The target is a YlxR family protein from Chloroflexota.

Target sequence: MAKKGRRKHIPQRTCVVCRRIFPKREVNRIVRSPEGEVHYDPTGKAPGRGAYLCNDIACWEKAVTGNFLDRALKTKLTPAQRAALQEELERRKALPGQTSRSG

Starting binder: GVYYFRDYYLADIRKVGKENVTDKNAKKYLLQFAEVLLDANATDDKKEVKELLKKAKKLVDKMKKGIPKEVEKMFLEYIVDLRFDQNQ

Every structure and every verdict on binding here came from prediction, not measurement.

## M63->I in helix 3

The first variant made the change M63->I in the binder's third helix, where methionine had no lasting contact with the target. It ranked about level with the starting design, which remained the parent. Isoleucine stayed clear of the target too, so this exchange of hydrophobic residues probably mattered little to the interface.

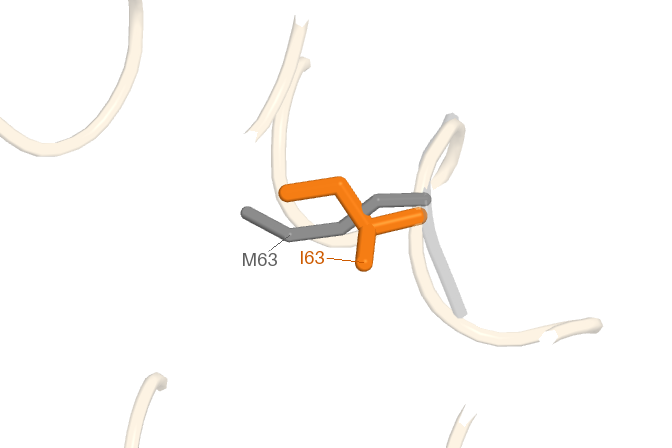
M63->I, with no target residue near enough to draw; close-ups show the old side chain in gray, the new one in orange and target residues in blue. Each close-up shows one of several predicted models, with close polar atoms joined by dashes; the text follows the consensus of the predictions, so the two can differ.

## F5->E in the opening loop

F5->E put an acid in place of a ring that rested against the target's I21. The prediction hardly moved, and the parent stayed. Glutamate found no steady partner, and the binder's D85 lost its salt bridge to target R13. Neither the ring's packing nor that bridge appeared essential.

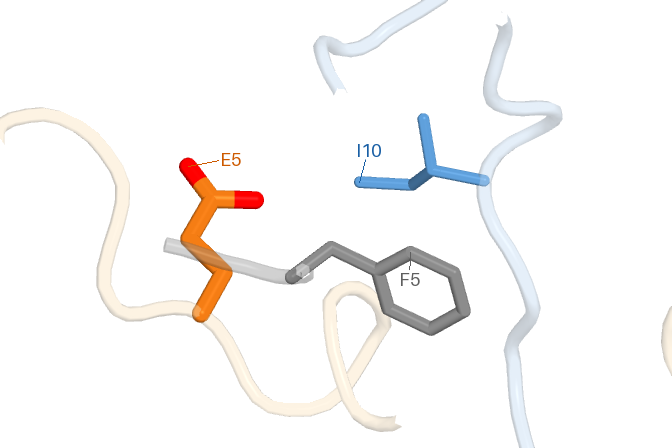
F5->E beside the target's I10.

## D39->E in helix 2

D39->E lengthened an acid that formed a salt bridge with the target's R19. This variant was expected to be a much weaker binder. Glutamate carried the same charge but held no contact, suggesting that the bridge depended on aspartate's shorter reach.

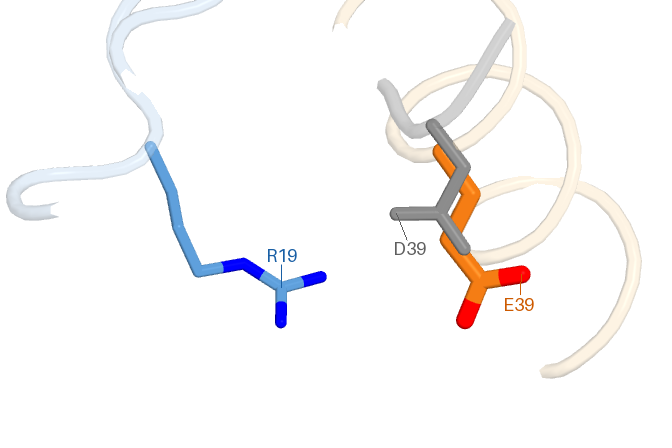
D39->E with the target's R19.

## Y78->D in helix 4

Y78->D replaced a tyrosine that had no regular partner on the target. It came out far behind in the prediction. Aspartate had no partner either, so the contacts did not explain the drop. One possibility is that trading a large ring for a poor helix former unsettled the binder itself.

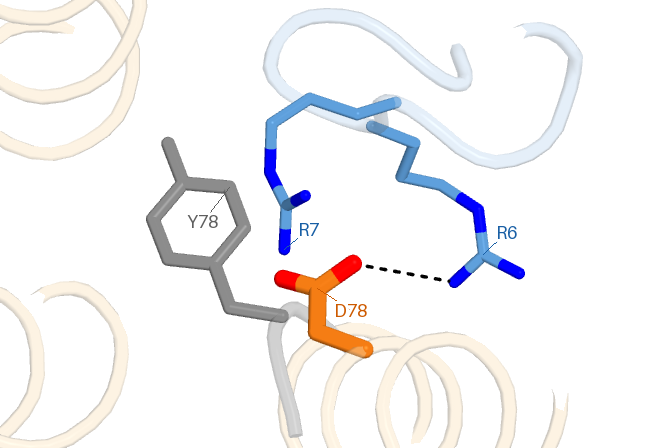
Y78->D with the target's R6 and R7.

## D85->L in helix 4

D85->L changed a residue that lay against the target's P11, hydrogen-bonded to the backbone of Q12 and paired with the charge of R13. The variant ranked far lower than the parent. Leucine only leaned on target H9. Its side chain cannot form hydrogen bonds, which probably made it a poor match for this polar stretch.

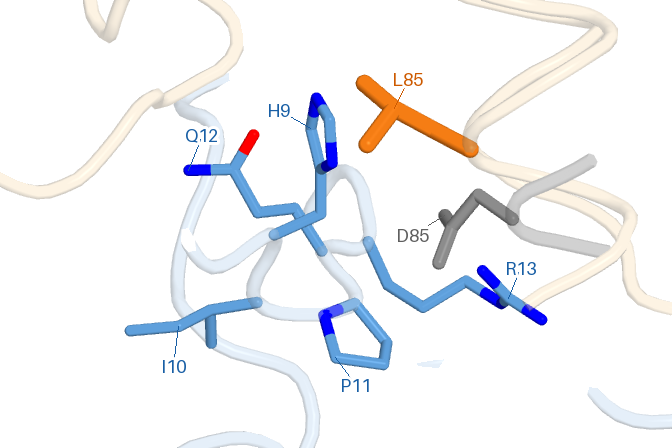
L85 in place of D85, alongside target residues H9 through R13.

## L38->E in helix 2

L38->E altered a leucine nestled against the target's T14, R19 and I21, with a backbone hydrogen bond to T14. Much weaker binding was expected, and the binder could no longer be placed with confidence. Even with an arginine nearby, this spot seemed to call for a well-fitting hydrophobic side chain.

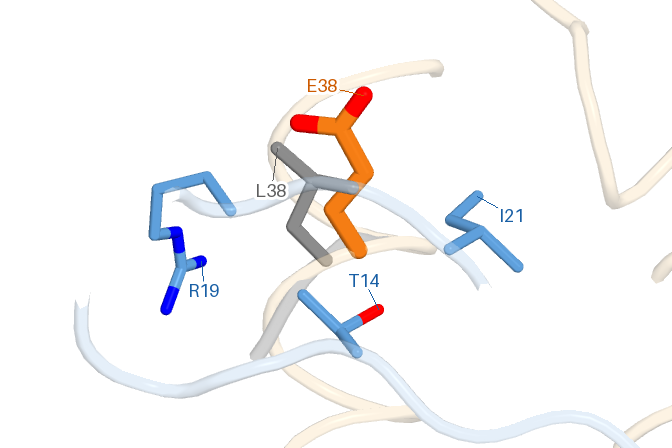
L38->E among the target's T14, R19 and I21.

## D44->N between helices 2 and 3

D44->N removed the charge from a well-connected loop residue. The aspartate made a salt bridge to the target's R29, hydrogen-bonded to Y52 and the G50 backbone, and sat snugly against G50. The variant fell far behind in the prediction. Asparagine bonded to the backbone of target G48 and G50 but missed R29 and Y52, and the binder's D45 came away from target R49. The carboxylate probably anchored the loop in a way that a similarly sized amide could not.

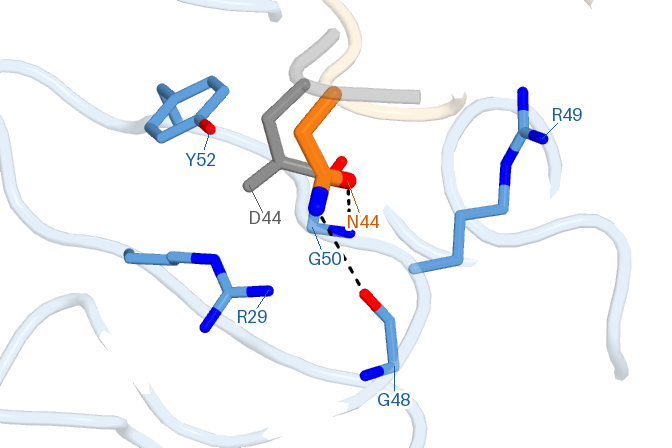
D44->N with the target's R29, G48, R49, G50 and Y52.

## D45->E in the same loop

D45->E extended an acid that lay along the target's R49. The ranking was essentially unchanged, so the parent stood. Glutamate rested on R49 as well, suggesting that this position had room for an acid of either length.

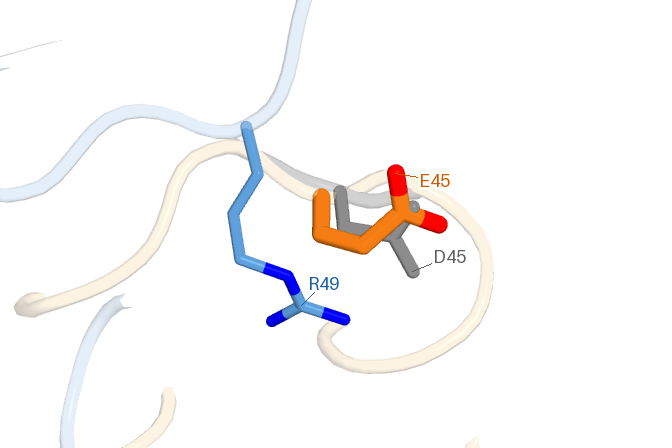
D45->E next to the target's R49.

## Y9->E in helix 1

Y9->E swapped out a tyrosine with no consistent hold on the target. Variant and parent came out roughly even in the prediction, and the change was not kept. Glutamate formed no lasting contact either. Adding negative charge without a partner seemed to offer little, even against this arginine-rich target.

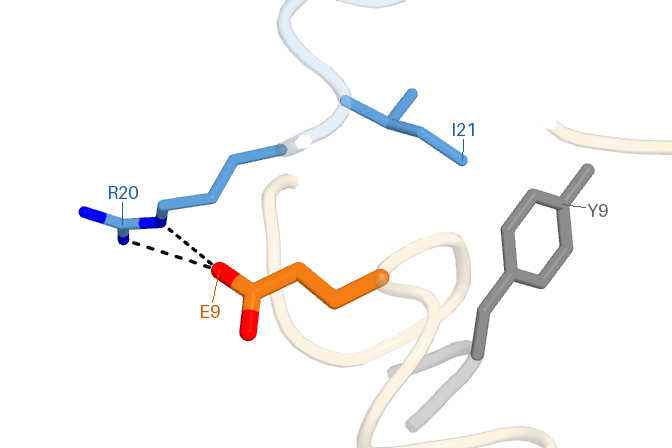
Y9->E with the target's R20 and I21.

## N41->I in helix 2

N41->I changed a residue whose backbone hydrogen-bonded to the backbone of the target's T14. The result was expected to be a far weaker binder, and the model gave no reliable arrangement for the complex. A branched, nonpolar side chain may have obstructed the close approach that the two backbones needed.

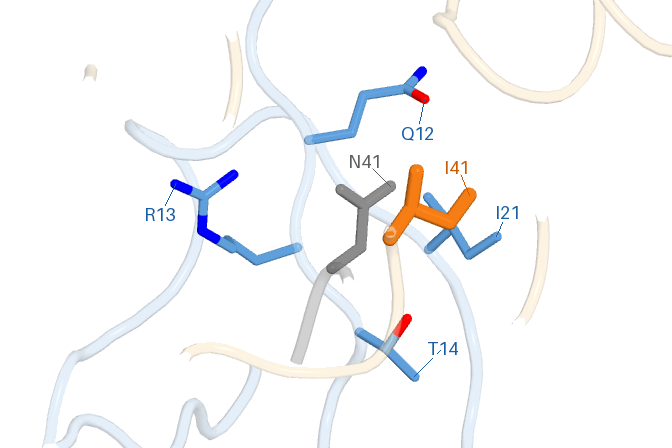
N41->I near the target's Q12, R13, T14 and I21.

## T43->I between helices 2 and 3

T43->I replaced a threonine that only grazed the target's R13, R49 and G50. This variant came out ahead in the prediction and became the parent. Isoleucine's own contacts were light, brushing target R49, G50, Y52 and A72. Its neighbors, however, gained backbone-to-backbone hydrogen bonds: binder A42 with target Y52, and binder D44 with target G50. The benefit probably came from seating the loop better against the target's strand.

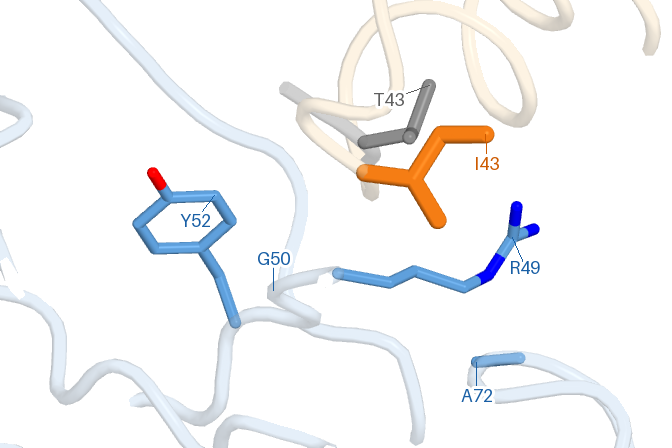
T43->I with the target's R49, G50, Y52 and A72.

## Q86->R in helix 4

On the new parent, Q86->R changed a glutamine that just skimmed the target's R13. It ranked lower. The new arginine pressed against R13, bringing two positive charges together. That repulsion likely outweighed both the added packing and a new salt bridge between binder D81 and target R6.

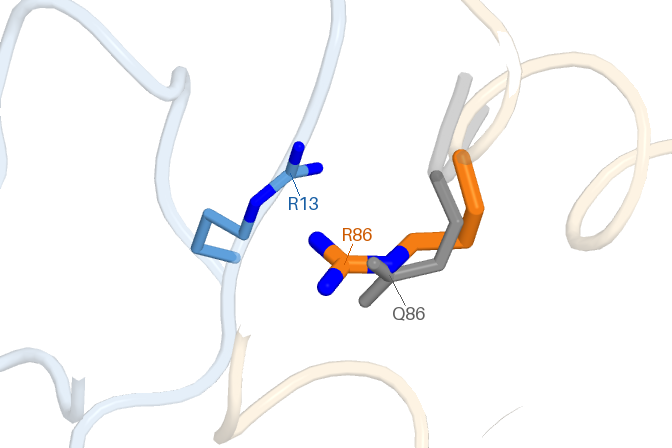
Q86->R beside the target's R13.

## L38->W in helix 2

L38->W put a much larger hydrophobic residue where leucine met the target's T14, R19 and I21. The prediction left it far behind the parent. Tryptophan touched only R19, the binder shifted on the target, and binder N41 lost a hydrogen bond to the backbone of target Q12. Together with the glutamate variant, this suggested that the site was selective for size as well as nonpolar character.

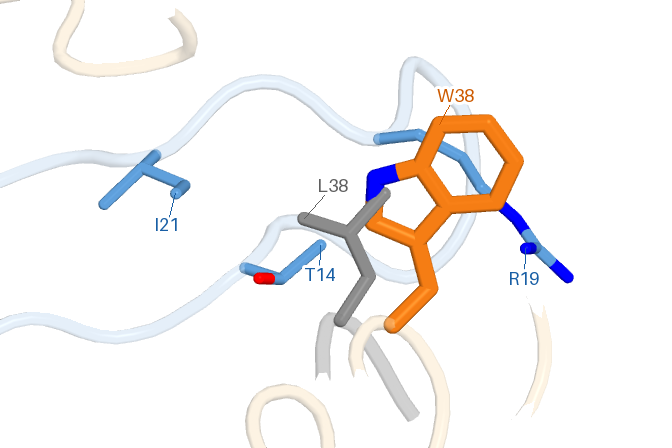
L38->W with the target's T14, R19 and I21.

## R6->Q in helix 1

R6->Q neutralized a binder arginine that had touched the target's R19, R20 and I21 in the starting design but had no steady contact in the current parent. The two ranked about the same, and arginine was retained. Glutamine settled against target I21, while binder N41 gained packing on target R13 and a hydrogen bond to T14. These extra contacts brought no clear predicted benefit.

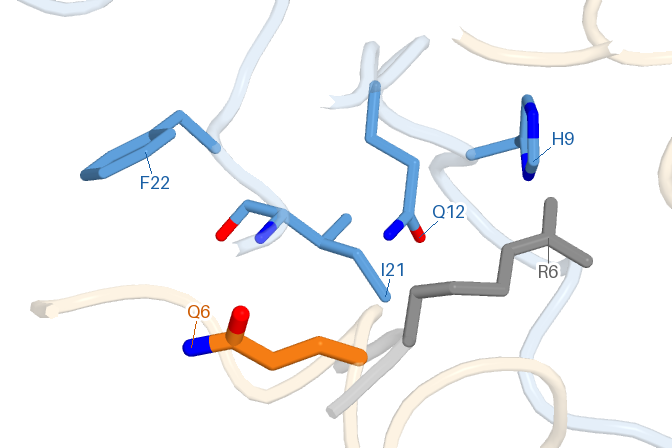
The binder's R6->Q with the target's H9, Q12, I21 and F22.

## I43->Y between helices 2 and 3

I43->Y placed an aromatic ring where isoleucine lightly touched the target's R49, G50, Y52 and A72. The variant ranked much lower. Tyrosine packed more firmly against R49 and A72, but the binder moved. Although its F5 gained a backbone hydrogen bond to target Q12, its A42 lost the backbone bond to target Y52. The ring was probably too bulky to let the loop sit as it had with isoleucine.

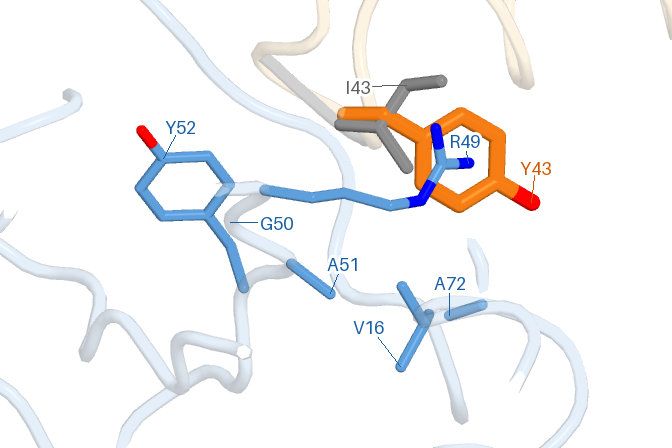
I43->Y with the target's V16, R49, G50, A51, Y52 and A72.

## D85->N in helix 4

D85->N exchanged an acid for its amide. In the parent, this aspartate packed against the target's H9 and P11, hydrogen-bonded to H9 and the Q12 backbone, and formed a salt bridge with R13. The variant was expected to be a stronger binder and took over as parent, with I43 still in place.

Asparagine kept both hydrogen bonds, lay against H9 and Q12, and bonded through its backbone to R13. Elsewhere, binder N41 gained contacts with target R13 and T14, and binder Q88 bonded to target K24. Two hydrogen bonds disappeared, from binder L38 to target T14 and from binder N41 to target Q12. Set beside the leucine variant, this suggested that position 85 needed hydrogen bonding more than charge.

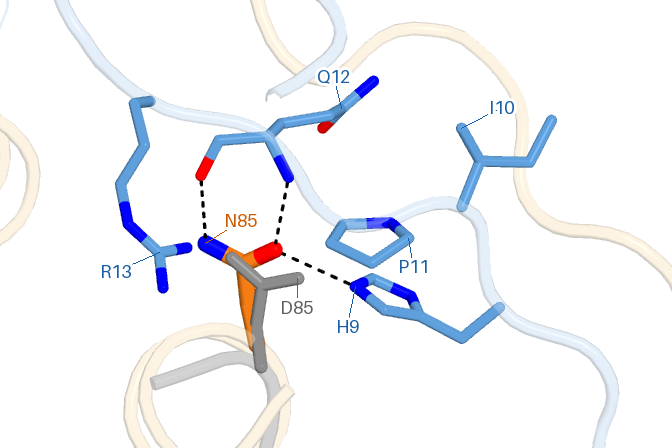
N85 in place of D85, with target residues H9 through R13.

## A42->M in helix 2

A42->M enlarged an alanine that sat against the target's T14 and shared a backbone hydrogen bond with Y52. It came out a long way behind in the prediction. Methionine reached target T14, V16 and R19, but the Y52 bond was gone. Binder I43 and Q86 gained contacts, while binder L38 lost its packing on target I21, and N85 its packing on Q12. The longer side chain probably disrupted a close fit that alanine allowed.

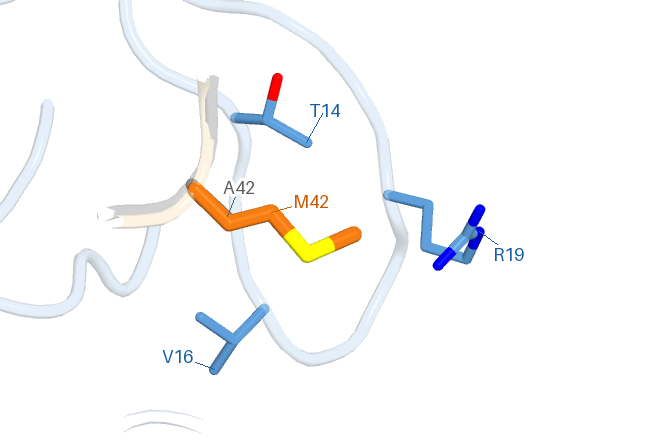
A42->M with the target's T14, V16 and R19.

## D44->W between helices 2 and 3

D44->W replaced the aspartate that engaged the target's R29, G50 and Y52, now including a backbone-to-backbone bond with G50. This variant was expected to be a far weaker binder, and no trustworthy binding position emerged. Tryptophan lacked the charge, as asparagine had, and its bulk likely made the loop harder to fit.

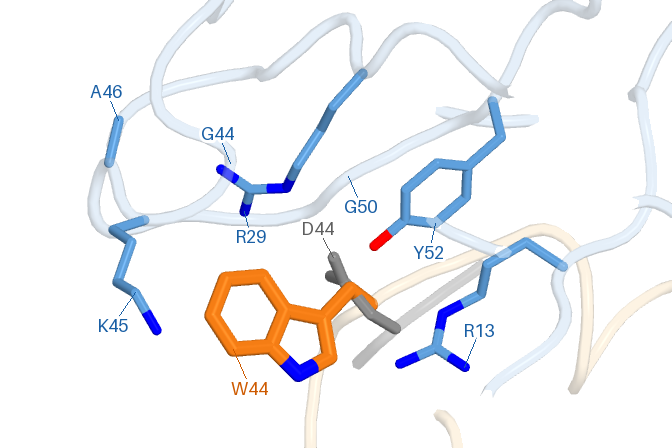
D44->W with nearby target residues including R13, R29, G50 and Y52.

## What the predictions favored

The best design carried two changes, T43->I and D85->N. It ranked far higher than the starting binder, and its interface was predicted with confidence.

Final binder: GVYYFRDYYLADIRKVGKENVTDKNAKKYLLQFAEVLLDANAIDDKKEVKELLKKAKKLVDKMKKGIPKEVEKMFLEYIVDLRFNQNQ

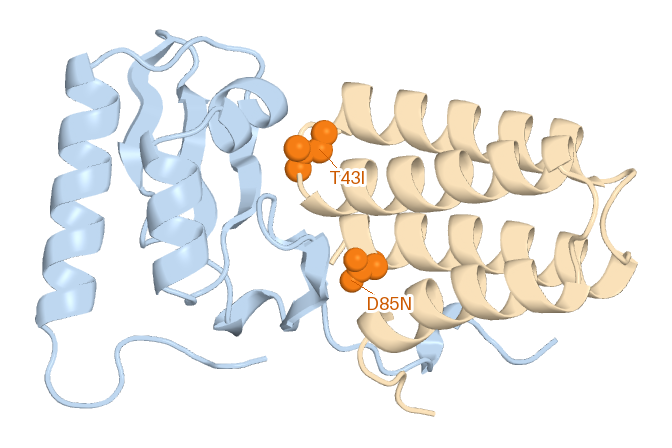
The final complex, with the target in pale blue, the binder in pale orange and the changed side chains as orange spheres.

The predictions favored a close fit along the end of the binder's second helix and the following loop. That meant a medium-sized hydrophobic leucine at 38 against target T14 and I21, asparagine at 41 bonding to T14, and a small alanine at 42 whose backbone met target Y52. Isoleucine suited 43 better than either threonine or tyrosine.

Acids mattered where they lined up with particular target arginines: D39 with R19, and D44 with R29. The binder's E35 and E48 also formed salt bridges but were never varied. At 85, the predictions preferred a neutral, hydrogen-bonding asparagine facing target H9, Q12 and R13. Binder positions 5, 6, 9, 45 and 63 each tolerated the one change tried.

The predictions argued against bulky residues at 38, 42, 43 and 44, an acid at 38, a longer acid at 39 and loss of the charge at 44. They also disfavored hydrophobic replacements at 41 and 85, aspartate in place of Y78, and a positive charge at 86 next to the target's R13.